Q: The target is antibiotic biosynthesis monooxygenase from Microbacteriaceae.

Target sequence: MIVEHALIPVGPGEEADFERAFAAARKLIESSPGFLGLTLSRGVEAPTTHLLIVQWENSRMVGAGFTISPAFRQWSTLLHDSYQQFPVVEHFSFIA

Starting nanobody, numbered sequentially: EVQLVESGGGLVQAGGSLRLSCVASGIDFSRSALAWYRQPPGNERDWVATIGRKRSDYADSVKGRFTVSRDNAKNTLYLQMNSLEPEDTATYYCWDVFEDIWGQGTLVTVSS

Co-folded model of the target and the binder:
């Protein structure tokens, strides 16, 4: 199991549009092979920062699967309008 | 009463061009994200292009030949299709991504 982590810097005033766009984009990632779940959280201290956590069966489902897919292209187009900058995307293996 | 109405489909020879239109009503068009999909005969709907407020992107099979655009004053989404191939034959649908509403489609037939 792989955990994908991204802190998303949403533009000030773009939060509602981002969250609406994310609700639509969620359908695209949810149908991807190896997808296990996601959460989107809004920052308490910095409400423009959003935390995206995605769980995948393995790293192939991310690198060789979703990120090269038409679903990812659509997902990016829907969401990147609201970003201040591209987020750093990191991956972790579960330990405990 | 959100409605999307596609038009501009027809019969065209390979190498030709068509421009499809999708007129939207009942939505805040300028803030919407919109997409073109196509359904070849006997197949599933395939993504063609998506346009947000600022950005657009295309399926690899149409990149460089098709251009998606929008005219917010006319509430109209466009798909300019150039260098058409027989493999582009399909019913083309517009989709309002946020409202999850589809048009009824317009048929494009590309003869060899």
């Amino acid at each position: 199991m792989i955990v994908e982590h991204a802190l998303i810097p949403v533009g000030p005033g773009e939060e509602a549009d981002f969250e609406r766009a994310f609700a639509a984009a969620r359908k695209l990632i949810e149908s991807s092979p190896g997808f296990l779940g996601l959460t989107l959280s809004r920052g308490v201290e910095a409400p423009t920062t959003h935390l995206l956590i995605v769980q995948w069966e393995n790293s192939r489902m991310v690198g060789a699967g979703f990120t090269i897919s038409p679903a990812f292209r659509q997902w990016s187009t829907l969401l990147h309008d609201s970003y201040q900058q591209f987020p750093v995307v990191e991956h972790f293996s579960f330990i405990a | 009463e959100v409605q999307l109405v596609e038009s501009g489909g027809g019969l065209v020879q390979a190498g030709g061009s068509l421009r499809l239109s999708c007129v939207a009503s009942g939505i805040d068009f300028s803030r919407s994200a919109l997409a073109w999909y196509r359904q070849p005969p006997g197949n599933e709907r395939d993504w063609v292009a998506t346009i947000g407020r600022k950005r657009s992107d295309y399926a690899d099979s149409v990149k460089g030949r098709f251009t998606v655009s929008r005219d917010n004053a006319k509430n109209t989404l466009y798909l300019q299709m150039n260098s058409l191939e027989p493999e582009d034959t399909a019913t083309y649908y517009c989709w309002d991504v946020f409202e999850d509403i589809w048009g009824q489609g317009t048929l494009v037939t590309v003869s060899s």

A: All structures and binding outcomes here are computed, not measured.

Q: The first design combines A33->I, R53->N and D100->W in the binder. How does it compare with the start, our initial reference?

A: Predicted binding is far weaker, and no reliable pose emerges. In the reference, binder A33 grazes target L78, while R53 and D100 form salt bridges with target E14 and K27, respectively. Losing those charges may matter, but the mutations cannot be judged separately.

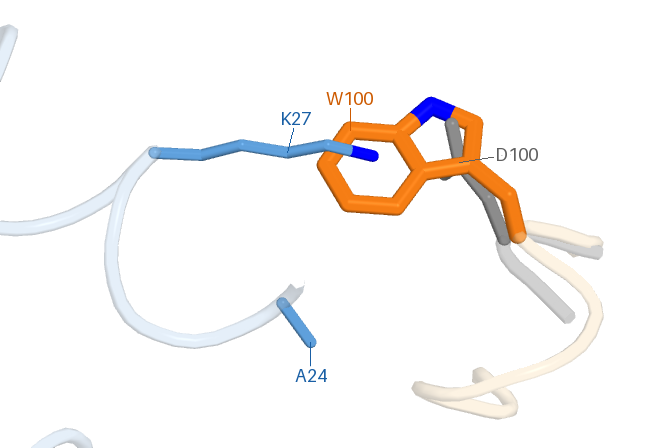
D100->W near target A24 and K27, overlaid on the earlier pose, with the old side chain gray, the new one orange and target residues blue. Throughout, dashed lines are the polar contacts of just the one model drawn; the description keeps to bonds found in a majority of the models.

Q: What about D57->P in CDR2?

A: It is predicted to be severely damaging, with no trustworthy pose. Binder D57 lies against target R73 and forms a salt bridge with it. Proline cannot supply that charge and may also distort the backbone.

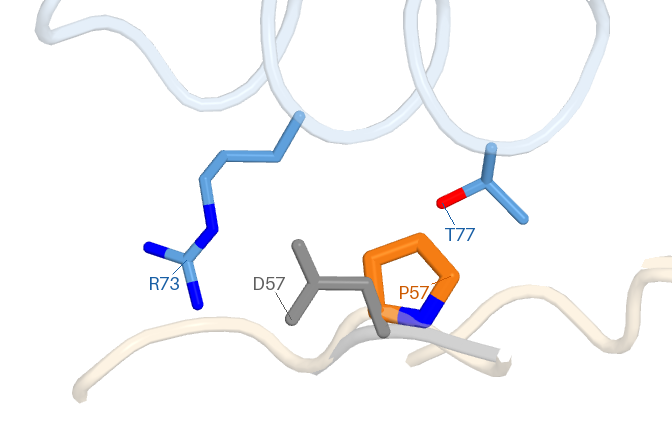
D57->P near target R73 and T77, overlaid on the earlier pose.

Q: And R31->E in CDR1?

A: This design scores far below the reference, and its placement is uncertain. Binder R31 forms a salt bridge with target D17 and a backbone hydrogen bond with target R20. Glutamate could be repelled by D17, though that is only an inference.

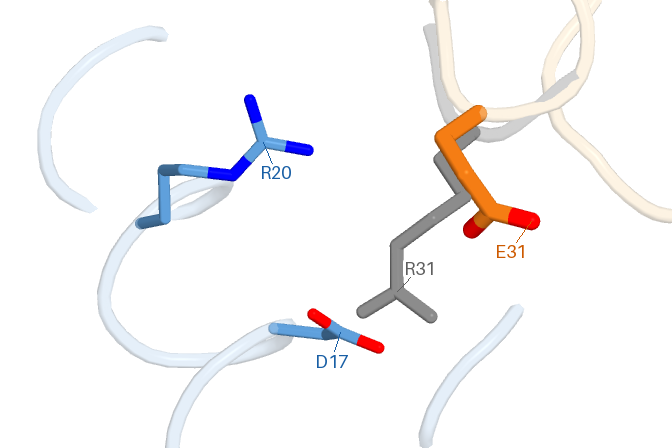
R31->E with target D17 and R20.

Q: What does V97->I do in CDR3?

A: Predicted binding is improved, and this design becomes the reference. Isoleucine keeps valine's contact with target L78 and adds a backbone hydrogen bond with target K27. Binder A33 also settles against L78, and binder T50 hydrogen-bonds to target Q74. The larger hydrophobic side chain may seat the nanobody more snugly.

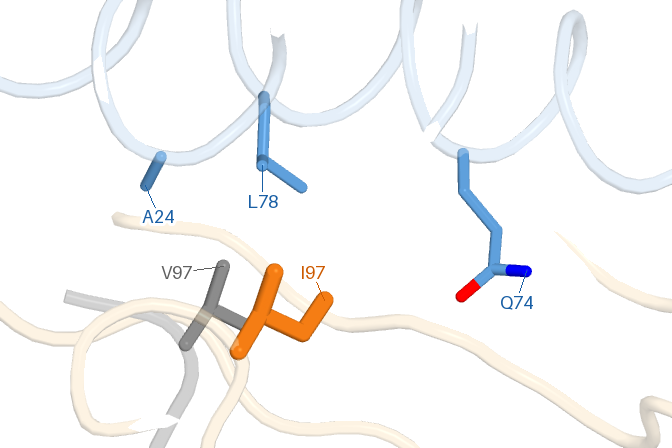
V97->I with target A24, Q74 and L78.

Q: With I97 in place, how does D100->Y in CDR3 fare?

A: It is predicted to impair binding greatly. Aspartate only brushes target K27 in this reference, whereas tyrosine rests against it. However, binder W95 loses its contact with K27, I97 its backbone hydrogen bond there, and Y37 its packing with target Q74. The ring seems to unsettle neighboring interactions.

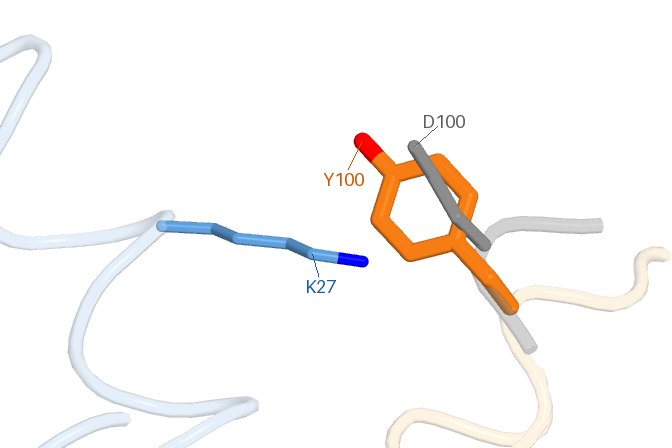
D100->Y with target K27.

Q: What happens with Y58->E in CDR2?

A: The mutation is predicted to be advantageous and joins the reference. Both residues make the same backbone hydrogen bond with target R73, so the contacts do not explain the gain.

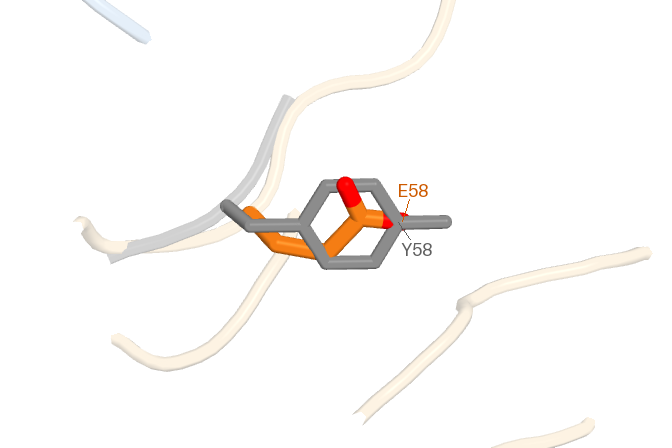
Y58->E, with no target residue close enough to be drawn.

Q: And R53->N by itself, in CDR2?

A: Predicted binding is sharply reduced. Binder R53 now forms salt bridges with target E14 and D17 and lies against D17 and D81. Asparagine retains only the backbone hydrogen bond with D81, and a regained salt bridge between binder D100 and target K27 does not compensate. This acidic patch appears to suit a long, positive side chain.

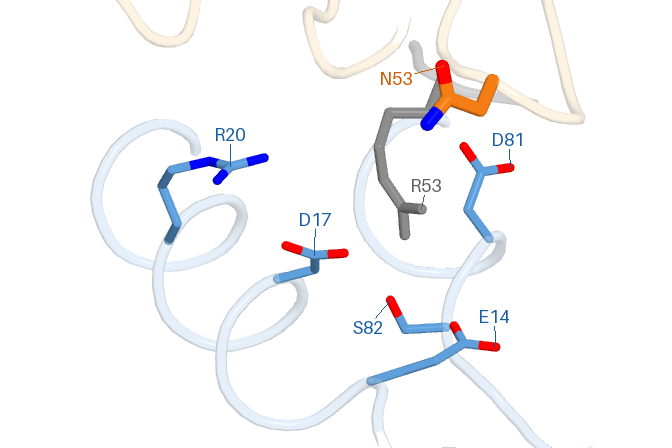
R53->N with target E14, D17, R20, D81 and S82.

Q: The next design combines T50->R, K54->R and F98->G. What is the result?

A: It scores well below the reference. Binder R50 trades threonine's contacts with target Q74 for hydrogen bonds with R73, S76 and T77, while R54 keeps lysine's salt bridge with target E14. Glycine gives up phenylalanine's packing against target R20, A21 and A24, and framework Y37 and W47 lose packing too. Lost surface contact is a plausible cause, but no single mutation can be blamed.

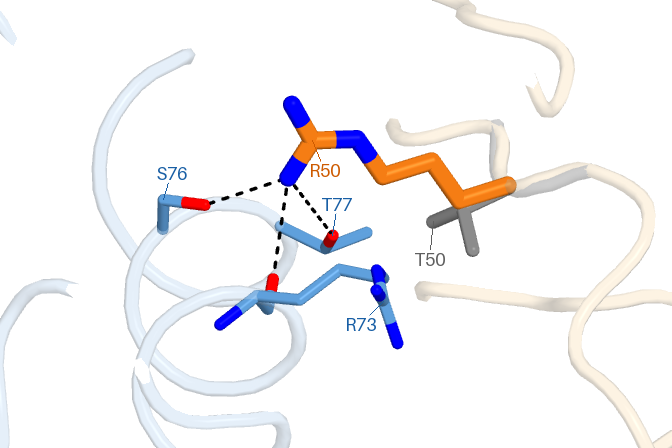
T50->R with target R73, S76 and T77, the old binder overlaid on the new pose.

Q: How about T50->H, W95->D and F98->E together?

A: Predicted binding is much weaker. Binder H50 hydrogen-bonds to target T77 instead of Q74, and D95 loses tryptophan's contacts with target K27 and L28. E98 gains a salt bridge with target R20 but leaves A21, while binder Y37 lets go of Q74. Acids may be poor substitutes for rings on this partly nonpolar surface, though the effects are entangled.

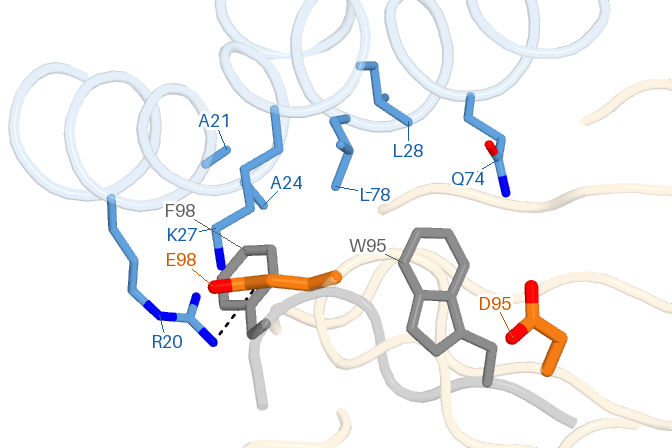
F98->E and W95->D with target R20, A21, A24, K27, L28, Q74 and L78.

Q: What comes of combining R31->Q and A33->G in CDR1 with R55->N in CDR2?

A: Predicted binding is stronger, so all three enter the reference. Binder Q31 removes a positive charge beside target R20 and makes a backbone hydrogen bond with it. G33 draws away from target L78, which binder T50 now touches in place of T77. N55 gives up arginine's contacts with target H80 but adds a hydrogen bond with D81. Less repulsion and better hydrogen bonding could both help, but the credit belongs to the set.

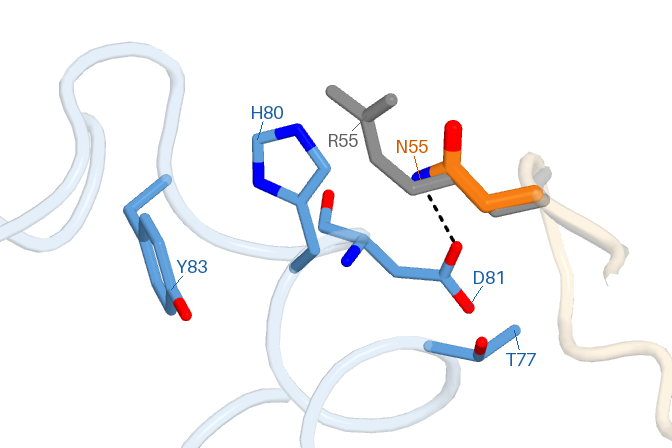
R55->N with target T77, H80, D81 and Y83.

Q: What does D57->H do to this reference?

A: It is predicted to impair binding. Histidine lies against target R73 without aspartate's salt bridge, and binder E58 loses its backbone hydrogen bond with R73. Touching that arginine seems less useful than pairing with its charge.

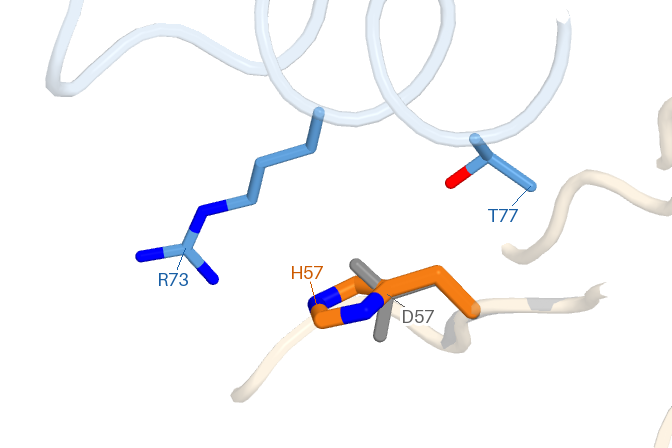
D57->H with target R73 and T77.

Q: And F98->M in CDR3?

A: Predicted binding is reduced. Binder F98 spans target R20, A21, A24 and L78, while methionine holds only A24. Binder Q31 also loses its backbone hydrogen bond with R20. A broad ring probably covers this surface better than a flexible chain.

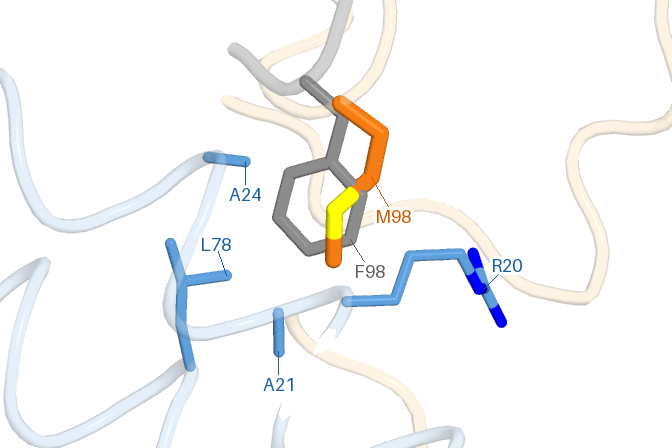
F98->M with target R20, A21, A24 and L78.

Q: How does R53->V fare?

A: The design scores below the reference. Valine keeps the backbone hydrogen bond with target D81 but loses the salt bridges with E14 and D17 and a hydrogen bond with S82. Like asparagine, it is short and uncharged, which likely leaves the acidic patch unsatisfied.

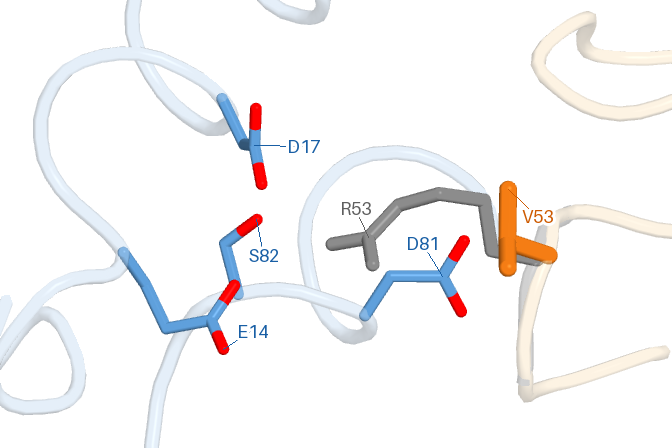
R53->V with target E14, D17, D81 and S82.

Q: What about D57->Q?

A: It is predicted to be damaging. Glutamine hydrogen-bonds to target R73 and T77, but the salt bridge with R73 is gone. Proline, histidine and glutamine all lack aspartate's negative charge, which suggests that the charge matters.

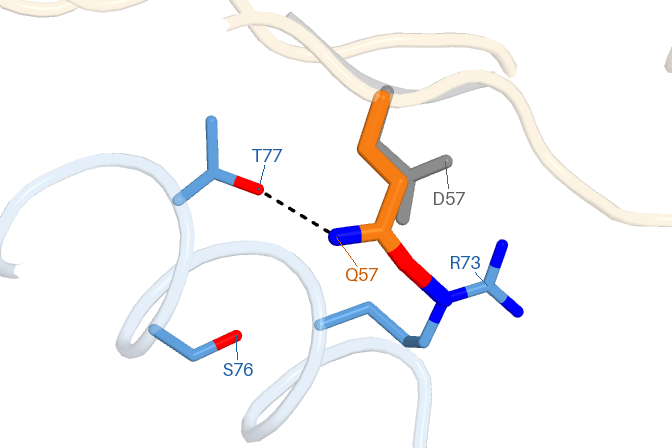
D57->Q with target R73, S76 and T77.

Q: And D100->E?

A: Predicted binding is weaker. Glutamate forms a salt bridge with target K27, which aspartate only skims, but binder Y37 loses packing with target Q74 and W95 with target L28. As with tyrosine, a bigger side chain here seems to gain its contact at the expense of others.

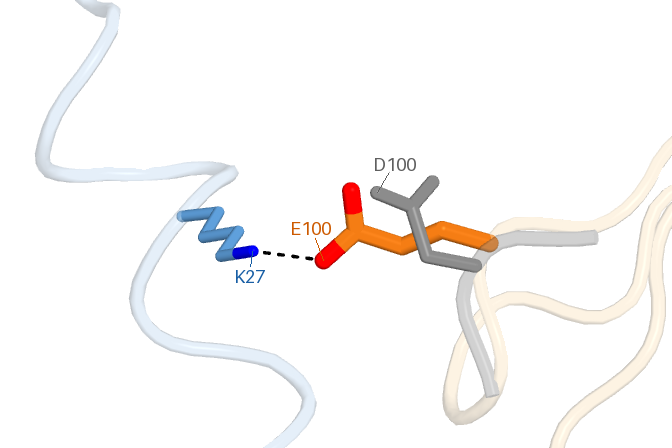
D100->E with target K27.

Q: What is the effect of I97->P?

A: It is predicted to be highly damaging. Proline loses the backbone hydrogen bond with target K27 and only grazes L78. Farther away, binder K54 loses its salt bridge with target E14. Proline's rigid ring and missing backbone NH may reshape CDR3 and shift the whole interface.

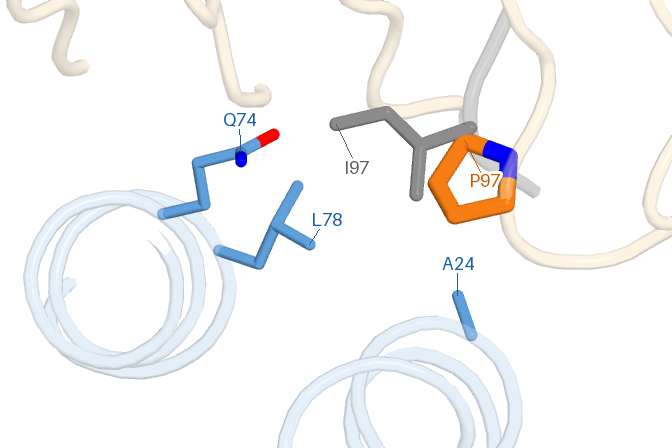
I97->P with target A24, Q74 and L78.

Q: How does a design with R53->K, E58->S and F98->R do?

A: It scores far below the reference. Binder K53 keeps a salt bridge with target D17 but not E14, which binder K54 also releases. S58 preserves the backbone hydrogen bond with target R73, while R98 retains only target A24 among phenylalanine's partners. Thinner contact in both loops may explain the drop, though each mutation's share is unknown.

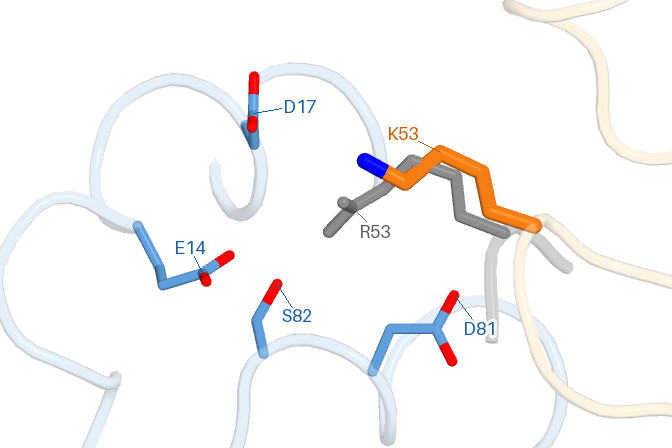
R53->K with target E14, D17, D81 and S82.

Q: What about W95->R in CDR3?

A: Predicted binding is reduced. Tryptophan rests against target L28, whereas arginine merely brushes K27, and binder Y37 loses packing with target Q74. A positive side chain is probably a poor match for a leucine flanked by a lysine.

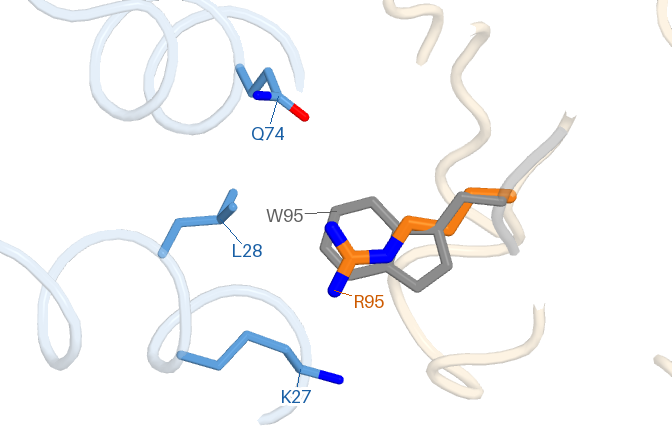
W95->R with target K27, L28 and Q74.

Q: And R53->K alone?

A: It is predicted to impair binding. Lysine keeps the salt bridge with target D17 but loses E14 and S82, and its charge sits near target R20. Positive charge alone seems insufficient: arginine's broad guanidinium group can engage more of this patch.

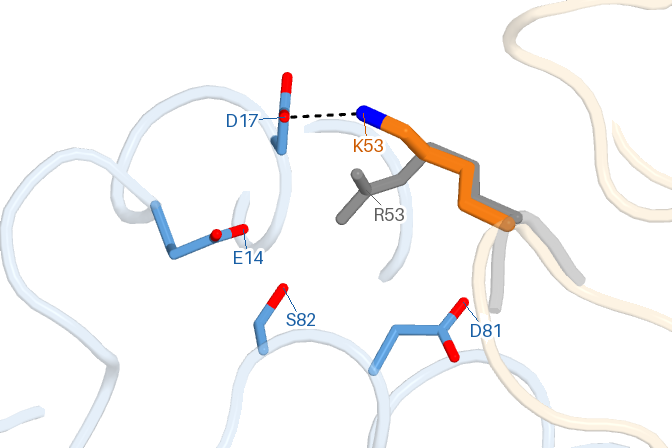
R53->K with target E14, D17, D81 and S82.

Q: Which design is best overall?

A: The one carrying R31->Q, A33->G, R55->N, Y58->E and V97->I. Its predicted binding is far stronger than the start's, and its interface is modelled with confidence.

Final sequence: EVQLVESGGGLVQAGGSLRLSCVASGIDFSQSGLAWYRQPPGNERDWVATIGRKNSDEADSVKGRFTVSRDNAKNTLYLQMNSLEPEDTATYYCWDIFEDIWGQGTLVTVSS

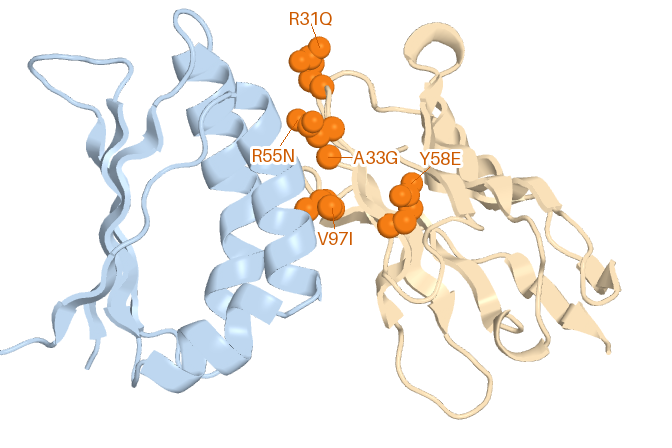
The final complex, with the target pale blue, the binder pale orange and side chains that differ from the start as orange spheres.

Q: What does this target want from a binder?

A: The predictions favor complementary charges and broad hydrophobic contact. The target's acidic E14, D17 and D81 are best met by arginine at binder position 53, supported by K54 and hydrogen bonds from N55. Target R73 favors aspartate at binder position 57, with D60 also pairing with it. Glutamate is preferred to tyrosine at 58, for unclear reasons.

In CDR3, the predictions favor phenylalanine at 98 over target R20, A21, A24 and L78, isoleucine at 97 against L78, and tryptophan at 95 against L28. Binder Y37, W47 and T50 gather around target Q74, although none is tested alone. Q31, G33 and N55 are supported only as a group.

The predictions argue against proline at binder positions 57 or 97, glutamate at 31, larger side chains at 100, and removing the charges at 53 and 57 or the rings at 95 and 98. A new salt bridge or hydrogen bond is not expected to help when it costs established contacts.